# A helical minibinder against Pseudomonas Immunity protein 8

The starting design was a 66-residue minibinder that laid its first and third helices across the strands and neighbouring loops of Immunity protein 8 from Pseudomonas.

Target sequence, possibly one domain of the protein: MNAKLKRVHSPDIYNLENHHPECSDDFSFLLQAMIGPADEDGEESFDIEVCTPKWIEKKLGLDEVLVGMHYIIVREYNYQKIIHTIEKFLLSCSGANWNEVSKKVSRLGLWEFESYEDGGHE

Starting binder: MTIKEFVKIDRALFDEIEAMPPGDKAKSNELERKIEKALKDAERDLGPDSIKARRFESLLKMLAQK

In silico complex, binder last:
Amino acid sequence: MNAKLKRVHSPDIYNLENHHPECSDDFSFLLQAMIGPADEDGEESFDIEVCTPKWIEKKLGLDEVLVGMHYIIVREYNYQKIIHTIEKFLLSCSGANWNEVSKKVSRLGLWEFESYEDGGHE
Amino acid sequence: MTIKEFVKIDRALFDEIEAMPPGDKAKSNELERKIEKALKDAERDLGPDSIKARRFESLLKMLAQK
Repeated sequence: MNAKLKRVHSPDIYNLENHHPECSDDFSFLLQAMIGPADEDGEESFDIEVCTPKWIEKKLGLDEVLVGMHYIIVREYNYQKIIHTIEKFLLSCSGANWNEVSKKVSRLGLWEFESYEDGGHE
Repeated sequence: MTIKEFVKIDRALFDEIEAMPPGDKAKSNELERKIEKALKDAERDLGPDSIKARRFESLLKMLAQK
């Protein structure tokens, strides 16, 4: 069983394909990737923070610590590069069933079924 | 409600938002009320910081973009 990116959306950006950030090297937004089995209907949500090094530096300030999970870090906004990066990661997420596949996908994005019982990473 | 039941509600609402014609205020108001109810139910049943509650907040923001 293989994973496929079905669709993407953001509560922060109306049109991801045509988006132009106000600052080309200083932004952050939530990307919600809908990923499901390649040969079946269905999808689940995986949350990814897409951001720039300048945004991370400002977020850290003097004393902050960030746990670097589920980030895609870019120098500039490029929709196709973001999509291709996600799709490339999914090539390594095969398994015997969707539960195995989705656990591998959850290394990239925060899975909507994440729980402490599955050893979900916080 | 269970996490699986909330995900079914999420998908139905997400699909309705994407299918909604721009400027349909009556549909927008209907969806807003449905999403707000789902959000309150998820906060009650799963917690205010649960992934499901945050997901419904995201749907509200997406609806507001229409």

All structures and effects on binding described here were predicted by a model, and none was measured in a laboratory.

On helix 1, the binder's Ile3 and Val7 rested against target Phe113, while its Asp15 and Glu18 formed salt bridges with target Arg7. Binder Arg11 and Lys52 converged on target Glu112. Helix 3 ran past target Gln32 to the target loop carrying Pro11 and Tyr14. Each mutant was built on, and compared with, the best design so far, called the baseline.

## Helix 1 and the target's strands

The substitution p.Phe14Glu ranked far below the starting design. Binder Phe14 had lain against target Arg7, His9 and Met34, and with glutamate the model could not place the binder reliably. Partly burying a carboxylate probably cost more than the nearby arginine could repay.

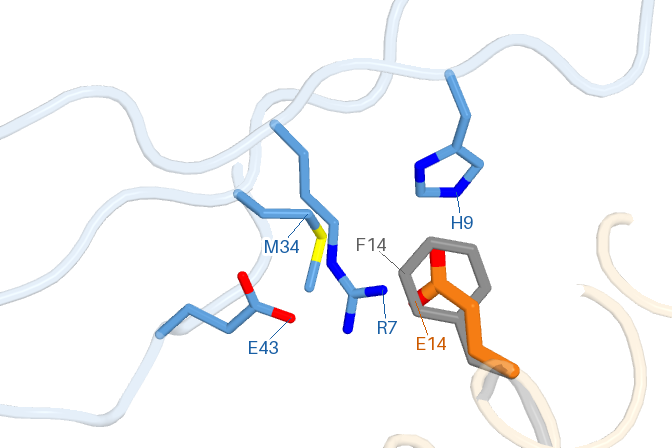
The p.Phe14Glu mutant laid onto the earlier pose, with the old side chain gray, the new one orange, and target Arg7, His9, Met34 and Glu43 blue. Throughout, dashed lines are the polar contacts of just the one model drawn; the discussion ignores those that don't recur across predictions.

The mutant p.Phe14Tyr + p.Lys52Arg + p.Gln65Glu was much less likely to bind, by the model, and had no dependable pose. It added a hydroxyl to the ring beside target His9, reshaped a partner of target Glu112, and put a charge where binder Gln65 had hydrogen-bonded to the backbone of target Pro11. Any of these could have been responsible.

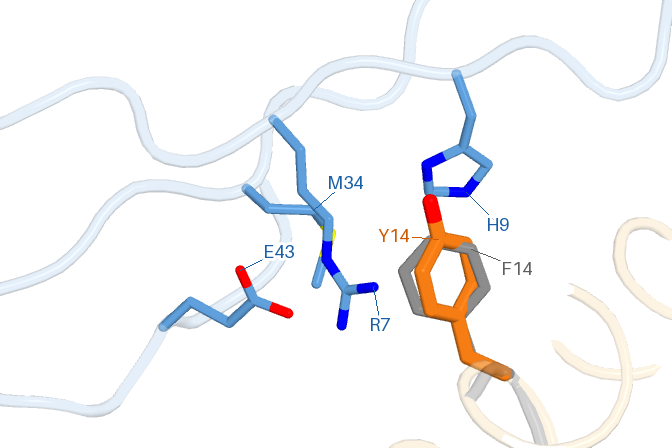
The p.Phe14Tyr substitution on the earlier pose, beside target Arg7, His9 and Met34.

With p.Asp15Tyr + p.Lys52His + p.Ser58Ile, the design ranked far worse, and its placement was uncertain. The replaced side chains had supplied salt bridges to target Arg7 and Glu112 and a hydrogen bond to target Gln32, so lost polar pairing was a plausible cause.

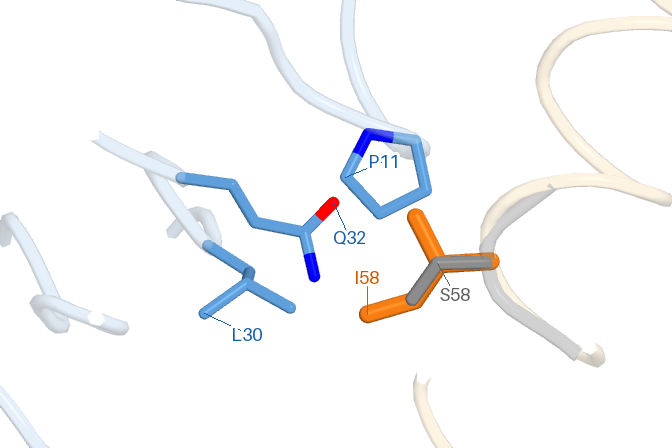
The p.Ser58Ile substitution on the earlier pose, near target Pro11, Leu30 and Gln32.

The substitution p.Phe14Leu scored far above the starting design and became the baseline. Leucine kept the contacts with target Arg7 and His9 but gave up the one with Met34. A compact, branched hydrophobic side chain may have let the helix settle more comfortably than the ring had.

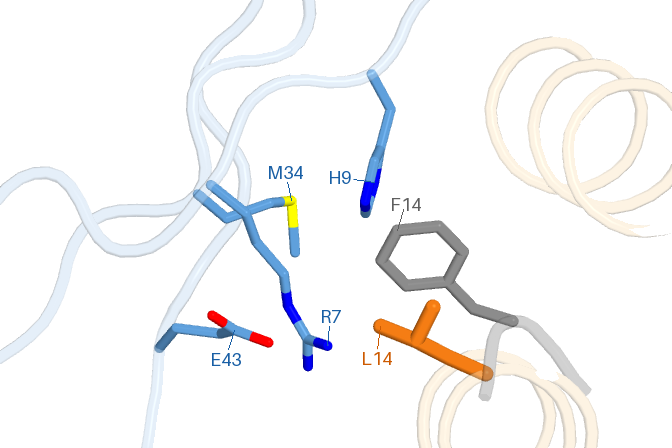
The p.Phe14Leu substitution among target Arg7, His9, Met34 and Glu43.

## The polar contacts of helices 3 and 1

Against this baseline, p.Ile3Lys + p.Arg55His + p.Ser58Asp ranked much lower, with no reliable pose. Binder Ile3 had covered target Phe113, binder Arg55 had hydrogen-bonded to target His9 and Gln32, and binder Ser58 to target Gln32 and the Ser10 backbone. A hydrophobic patch and a polar network changed together, so their effects could not be separated.

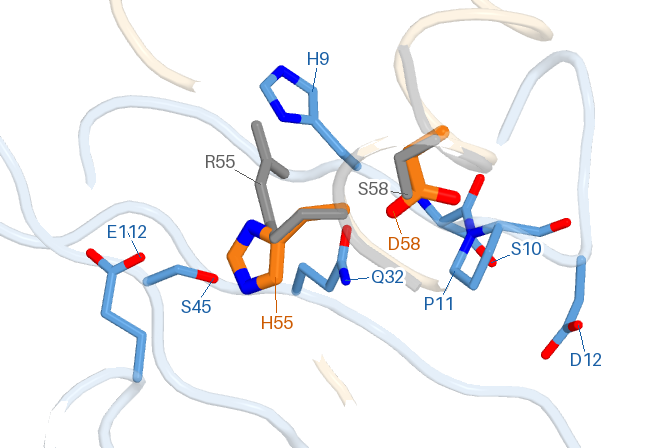
The p.Arg55His + p.Ser58Asp pair on the earlier pose, near target His9, Pro11 and Gln32.

The mutant p.Lys4His + p.Leu14Met + p.Lys61His underperformed heavily in silico and could not be positioned with confidence. Binder Lys4 had touched target Glu122, and binder Lys61 had stretched along the target loop from Pro11 to Tyr14, hydrogen-bonding to its backbone. Histidine may have lacked the necessary reach, or flexible methionine may have fitted less well than leucine beside target His9.

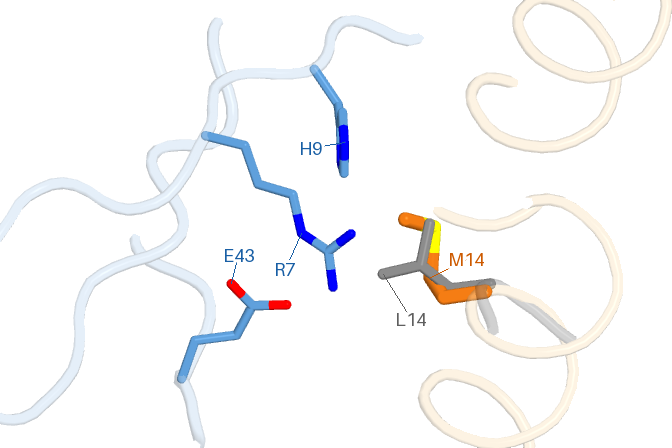
The p.Leu14Met substitution on the earlier pose, with target Arg7, His9 and Glu43.

The combination p.Arg54Met + p.Arg55Asp + p.Lys61Tyr scored far below the baseline, also without a trustworthy pose. It removed binder Arg54, which had formed a salt bridge with target Asp12, along with the hydrogen-bonding side chains of binder Arg55 and Lys61. Stripping positive charge and adding an acid probably suited this acidic surface poorly.

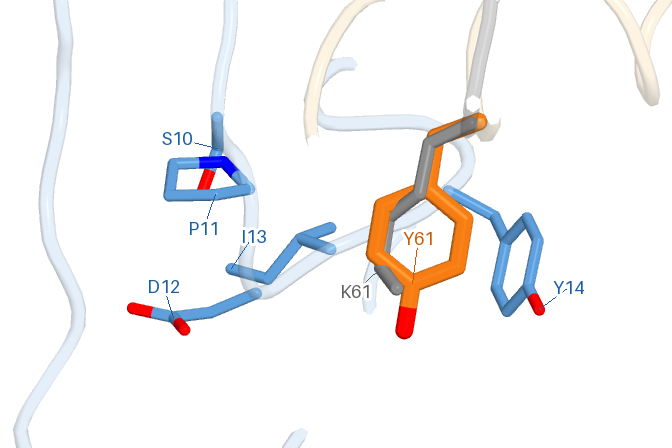
The p.Lys61Tyr substitution on the earlier pose, along target Ser10 to Tyr14.

By the model, p.Arg11His + p.Leu14Glu + p.Asp15Trp was far less likely to bind, and no clear arrangement emerged. Binder Arg11 had paired with target Glu112 and hydrogen-bonded to the backbone of target Glu43, whereas binder Asp15 had only grazed target Arg7. Losing the arginine and again placing glutamate at binder position 14 were the likelier causes.

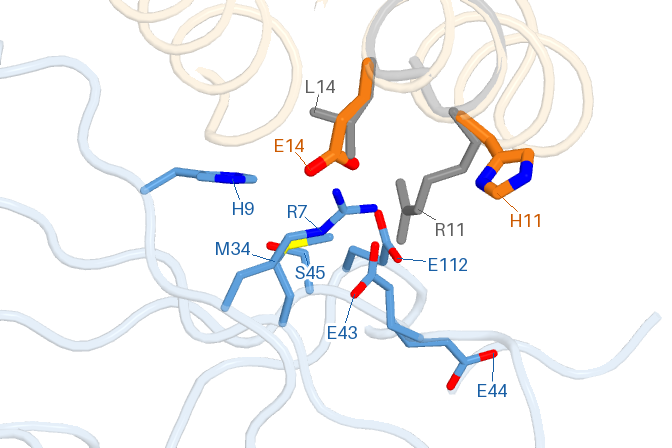
The p.Arg11His + p.Leu14Glu pair on the earlier pose, near target Arg7, His9, Glu43 and Glu112.

Alone, p.Ser58Asp ranked about level with the baseline and was not kept. Aspartate lost the bond to the backbone of target Ser10, retained one to Gln32, and leaned on Pro11 and Gln32. That packing may have offset both the lost bond and the like charge of nearby target Asp47.

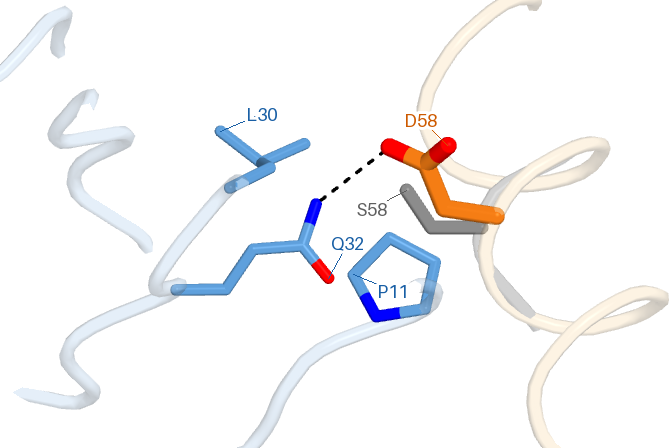
The p.Ser58Asp substitution near target Pro11, Leu30 and Gln32, with the old binder laid onto the new pose.

The substitution p.Gln65Leu ranked much worse. Glutamine had rested on target Tyr14, and leucine spread across target Asp12, Ile13 and Tyr14. Elsewhere, binder Lys52 exchanged its salt bridge with target Glu112 for contact with Phe113. The added packing apparently did not compensate for losing a polar side chain and a charge pair.

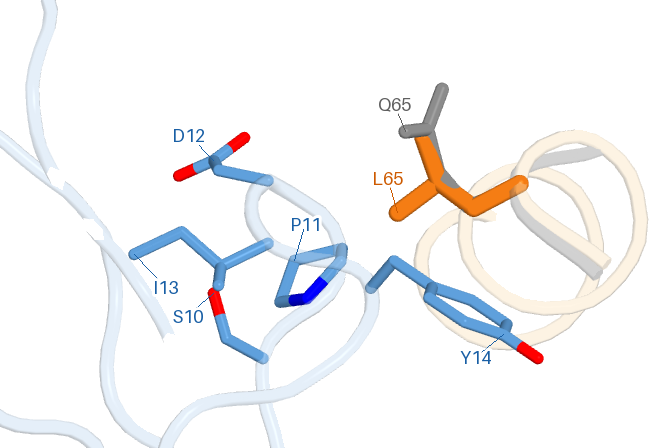
The p.Gln65Leu substitution beside target Asp12, Ile13 and Tyr14, with the old binder laid onto the new pose.

The mutant p.Glu18Leu + p.Arg55His + p.Ser58Asp outperformed the baseline in silico, and all three substitutions were carried forward. Binder Leu18 only brushed target Arg7, where glutamate had made a salt bridge. Binder His55 gave up arginine's bonds to target His9 and Gln32 and hydrogen-bonded to target Asp47, while binder Asp58 held target Gln32. Binder Arg11 also gained a salt bridge with target Glu43, despite approaching the positive target Arg7.

This rearranged network may have explained the gain, but no single substitution could be credited. The same pair at binder positions 55 and 58 had fared badly alongside p.Ile3Lys, suggesting that Lys3 had hurt, that Leu18 helped, or both.

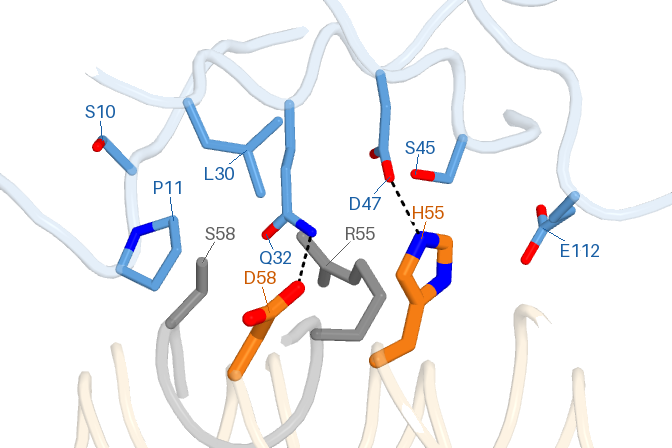
The p.Arg55His + p.Ser58Asp pair with target Pro11, Gln32 and Asp47.

## Helix 2 and the rim of the interface

The substitution p.Asn29Ala scored far below the new baseline. Neither side chain at this helix 2 position made steady contact with the target, yet the pose shifted and binder Leu46 lost its contact with target Tyr116. The local contacts did not explain why.

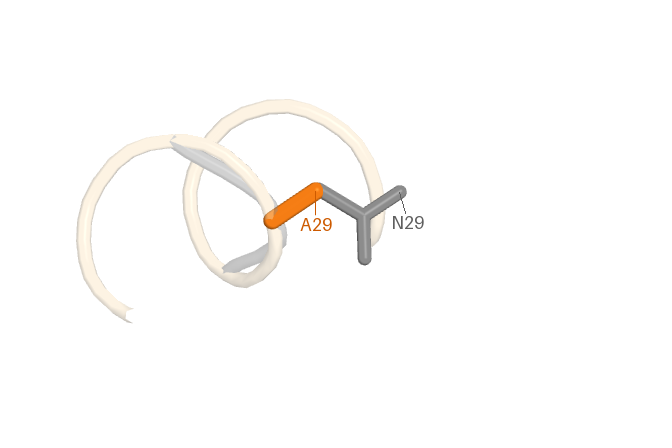
The p.Asn29Ala substitution, with the old binder laid onto the new pose and no target residue close enough to draw.

At the binder's C terminus, p.Lys66Leu ranked far lower. Lysine had only skimmed target Tyr14, and leucine settled against it, so the contacts offered no explanation. The lost positive charge might have mattered near an acidic target.

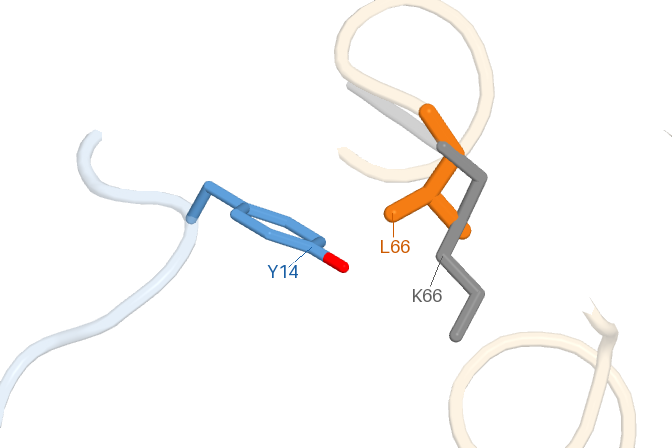
The p.Lys66Leu substitution next to target Tyr14.

## The surface around target Glu112

The substitution p.Arg11Pro made the design much less likely to bind, by the model, and left its pose unresolved. Binder Arg11 had lain against target Met34 while bridging target Glu43 and Glu112. Proline could form neither salt bridge and, lacking a backbone amide hydrogen, probably disturbed helix 1 as well.

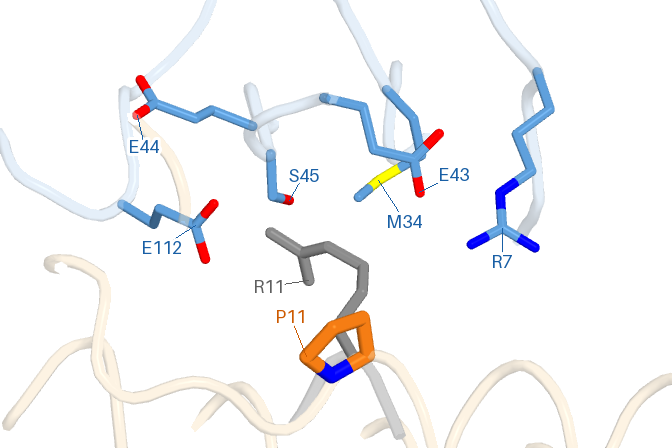
The p.Arg11Pro mutant on the earlier pose, near target Met34, Glu43 and Glu112.

The combination p.Ile3Lys + p.Asp10Arg + p.Gln65Leu underperformed by a wide margin in silico. Binder Lys3 left target Phe113 and Tyr116 for a salt bridge with target Asp118, and binder Arg10 made only glancing contacts. Binder Leu65 lay along the target loop but could not reproduce glutamine's hydrogen bonds to the backbone of Pro11 and Tyr14. That substitution had already done badly alone, though the others may have contributed.

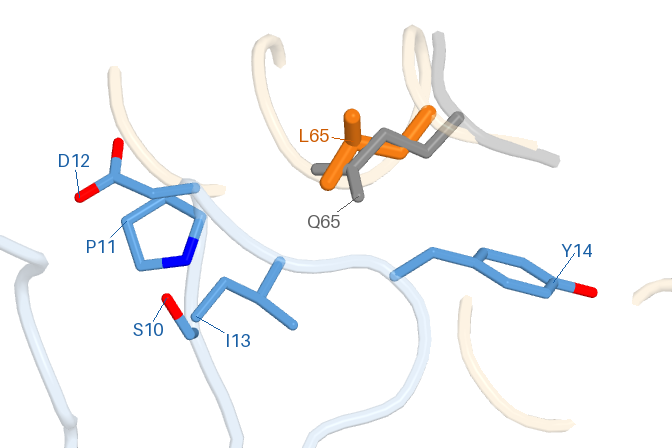
The p.Gln65Leu substitution along target Ser10 to Tyr14.

On its own, p.Asp10Arg ranked far worse, and the model found no convincing placement. Binder Asp10 had sat near the like-charged target Glu112, so reversing its charge looked attractive on paper. The larger arginine may instead have crowded the site or repelled the binder's own Arg11.

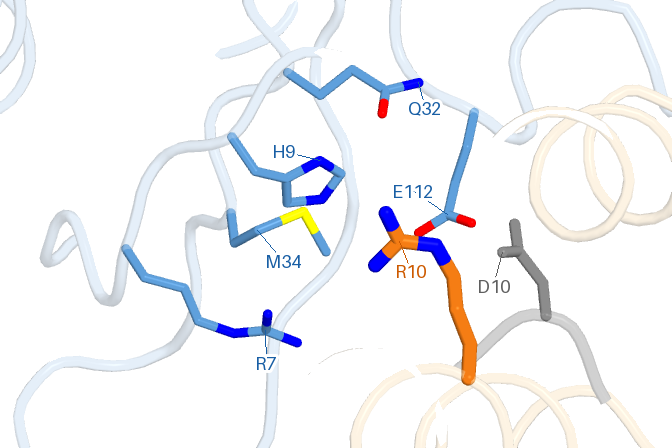
The p.Asp10Arg substitution with target His9, Met34 and Glu112.

The mutant p.Asp10Arg + p.Leu13Ile + p.Lys52Gln scored far below the baseline. Binder Arg10 now hydrogen-bonded to target His9, and binder position 13 still had no steady target contact. Target Glu112, however, lost its salt bridges with binder Arg11 and Lys52, with Gln52 bonding to its backbone instead. Losing those charged partners probably outweighed the new hydrogen bonds.

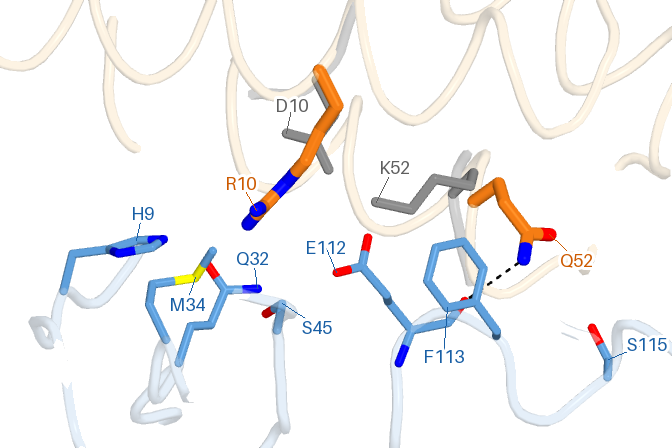
The p.Asp10Arg + p.Lys52Gln pair near target His9, Glu112 and Phe113.

With p.Ala53Ser + p.His55Arg + p.Glu57Lys, the design ranked much lower. Binder Arg55 traded histidine's bond to target Asp47 for bonds to target His9, Gln32 and Ser45, while binder Arg11 lost its salt bridge with target Glu43. Arginine may have suited the rearranged network poorly, although binder positions 53 and 57, neither in steady contact with the target, could have acted indirectly.

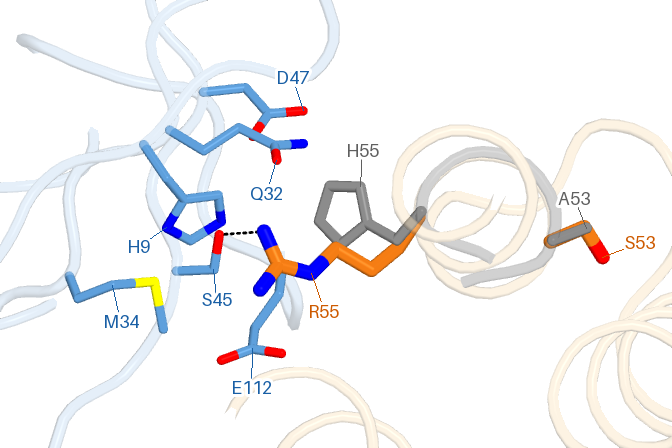
The p.Ala53Ser + p.His55Arg pair with target His9, Gln32, Ser45 and Asp47.

## The interface as a whole

The best design carried p.Phe14Leu + p.Glu18Leu + p.Arg55His + p.Ser58Asp. It ranked far higher than the start, and its interface was predicted with confidence.

Final binder: MTIKEFVKIDRALLDEILAMPPGDKAKSNELERKIEKALKDAERDLGPDSIKARHFEDLLKMLAQK

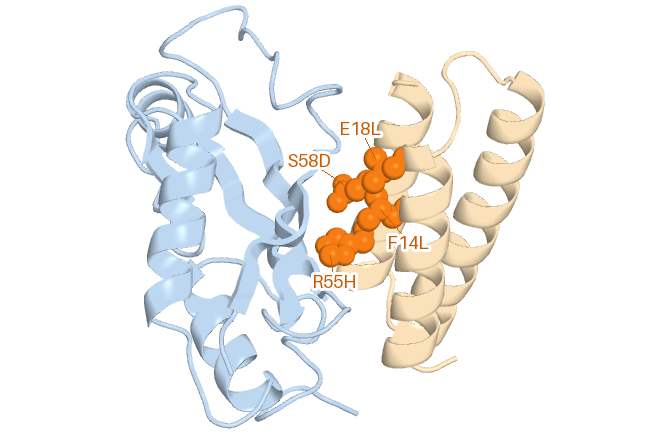
The final complex, with the target pale blue, the binder pale orange, and side chains that differ from the start as orange spheres.

On helix 1, the predictions favored leucine at binder position 14 against target His9, the only gain traced to a single substitution. They also favored arginine at binder position 11, between target Glu43 and Glu112. Hydrophobic side chains at binder positions 3, 7 and 46 covered target Phe113 and Tyr116, though none was tested alone.

On helix 3, the predictions favored mostly polar partners: lysine at 52 for target Glu112, a small hydrogen-bonding residue at 58 for target Gln32, and glutamine at 65 for the target loop's backbone. Histidine at 55, facing target Asp47, was favored in company with binder Leu18 and Asp58.

The changes to avoid in the binder, by the model, were glutamate at 14, proline at 11, arginine at 10, leucine at 65 or 66, alanine at 29, and probably lysine at 3. Overall, the predictions favored a well-fitted hydrophobic contact and paired charges over extra hydrophobic packing at the rim.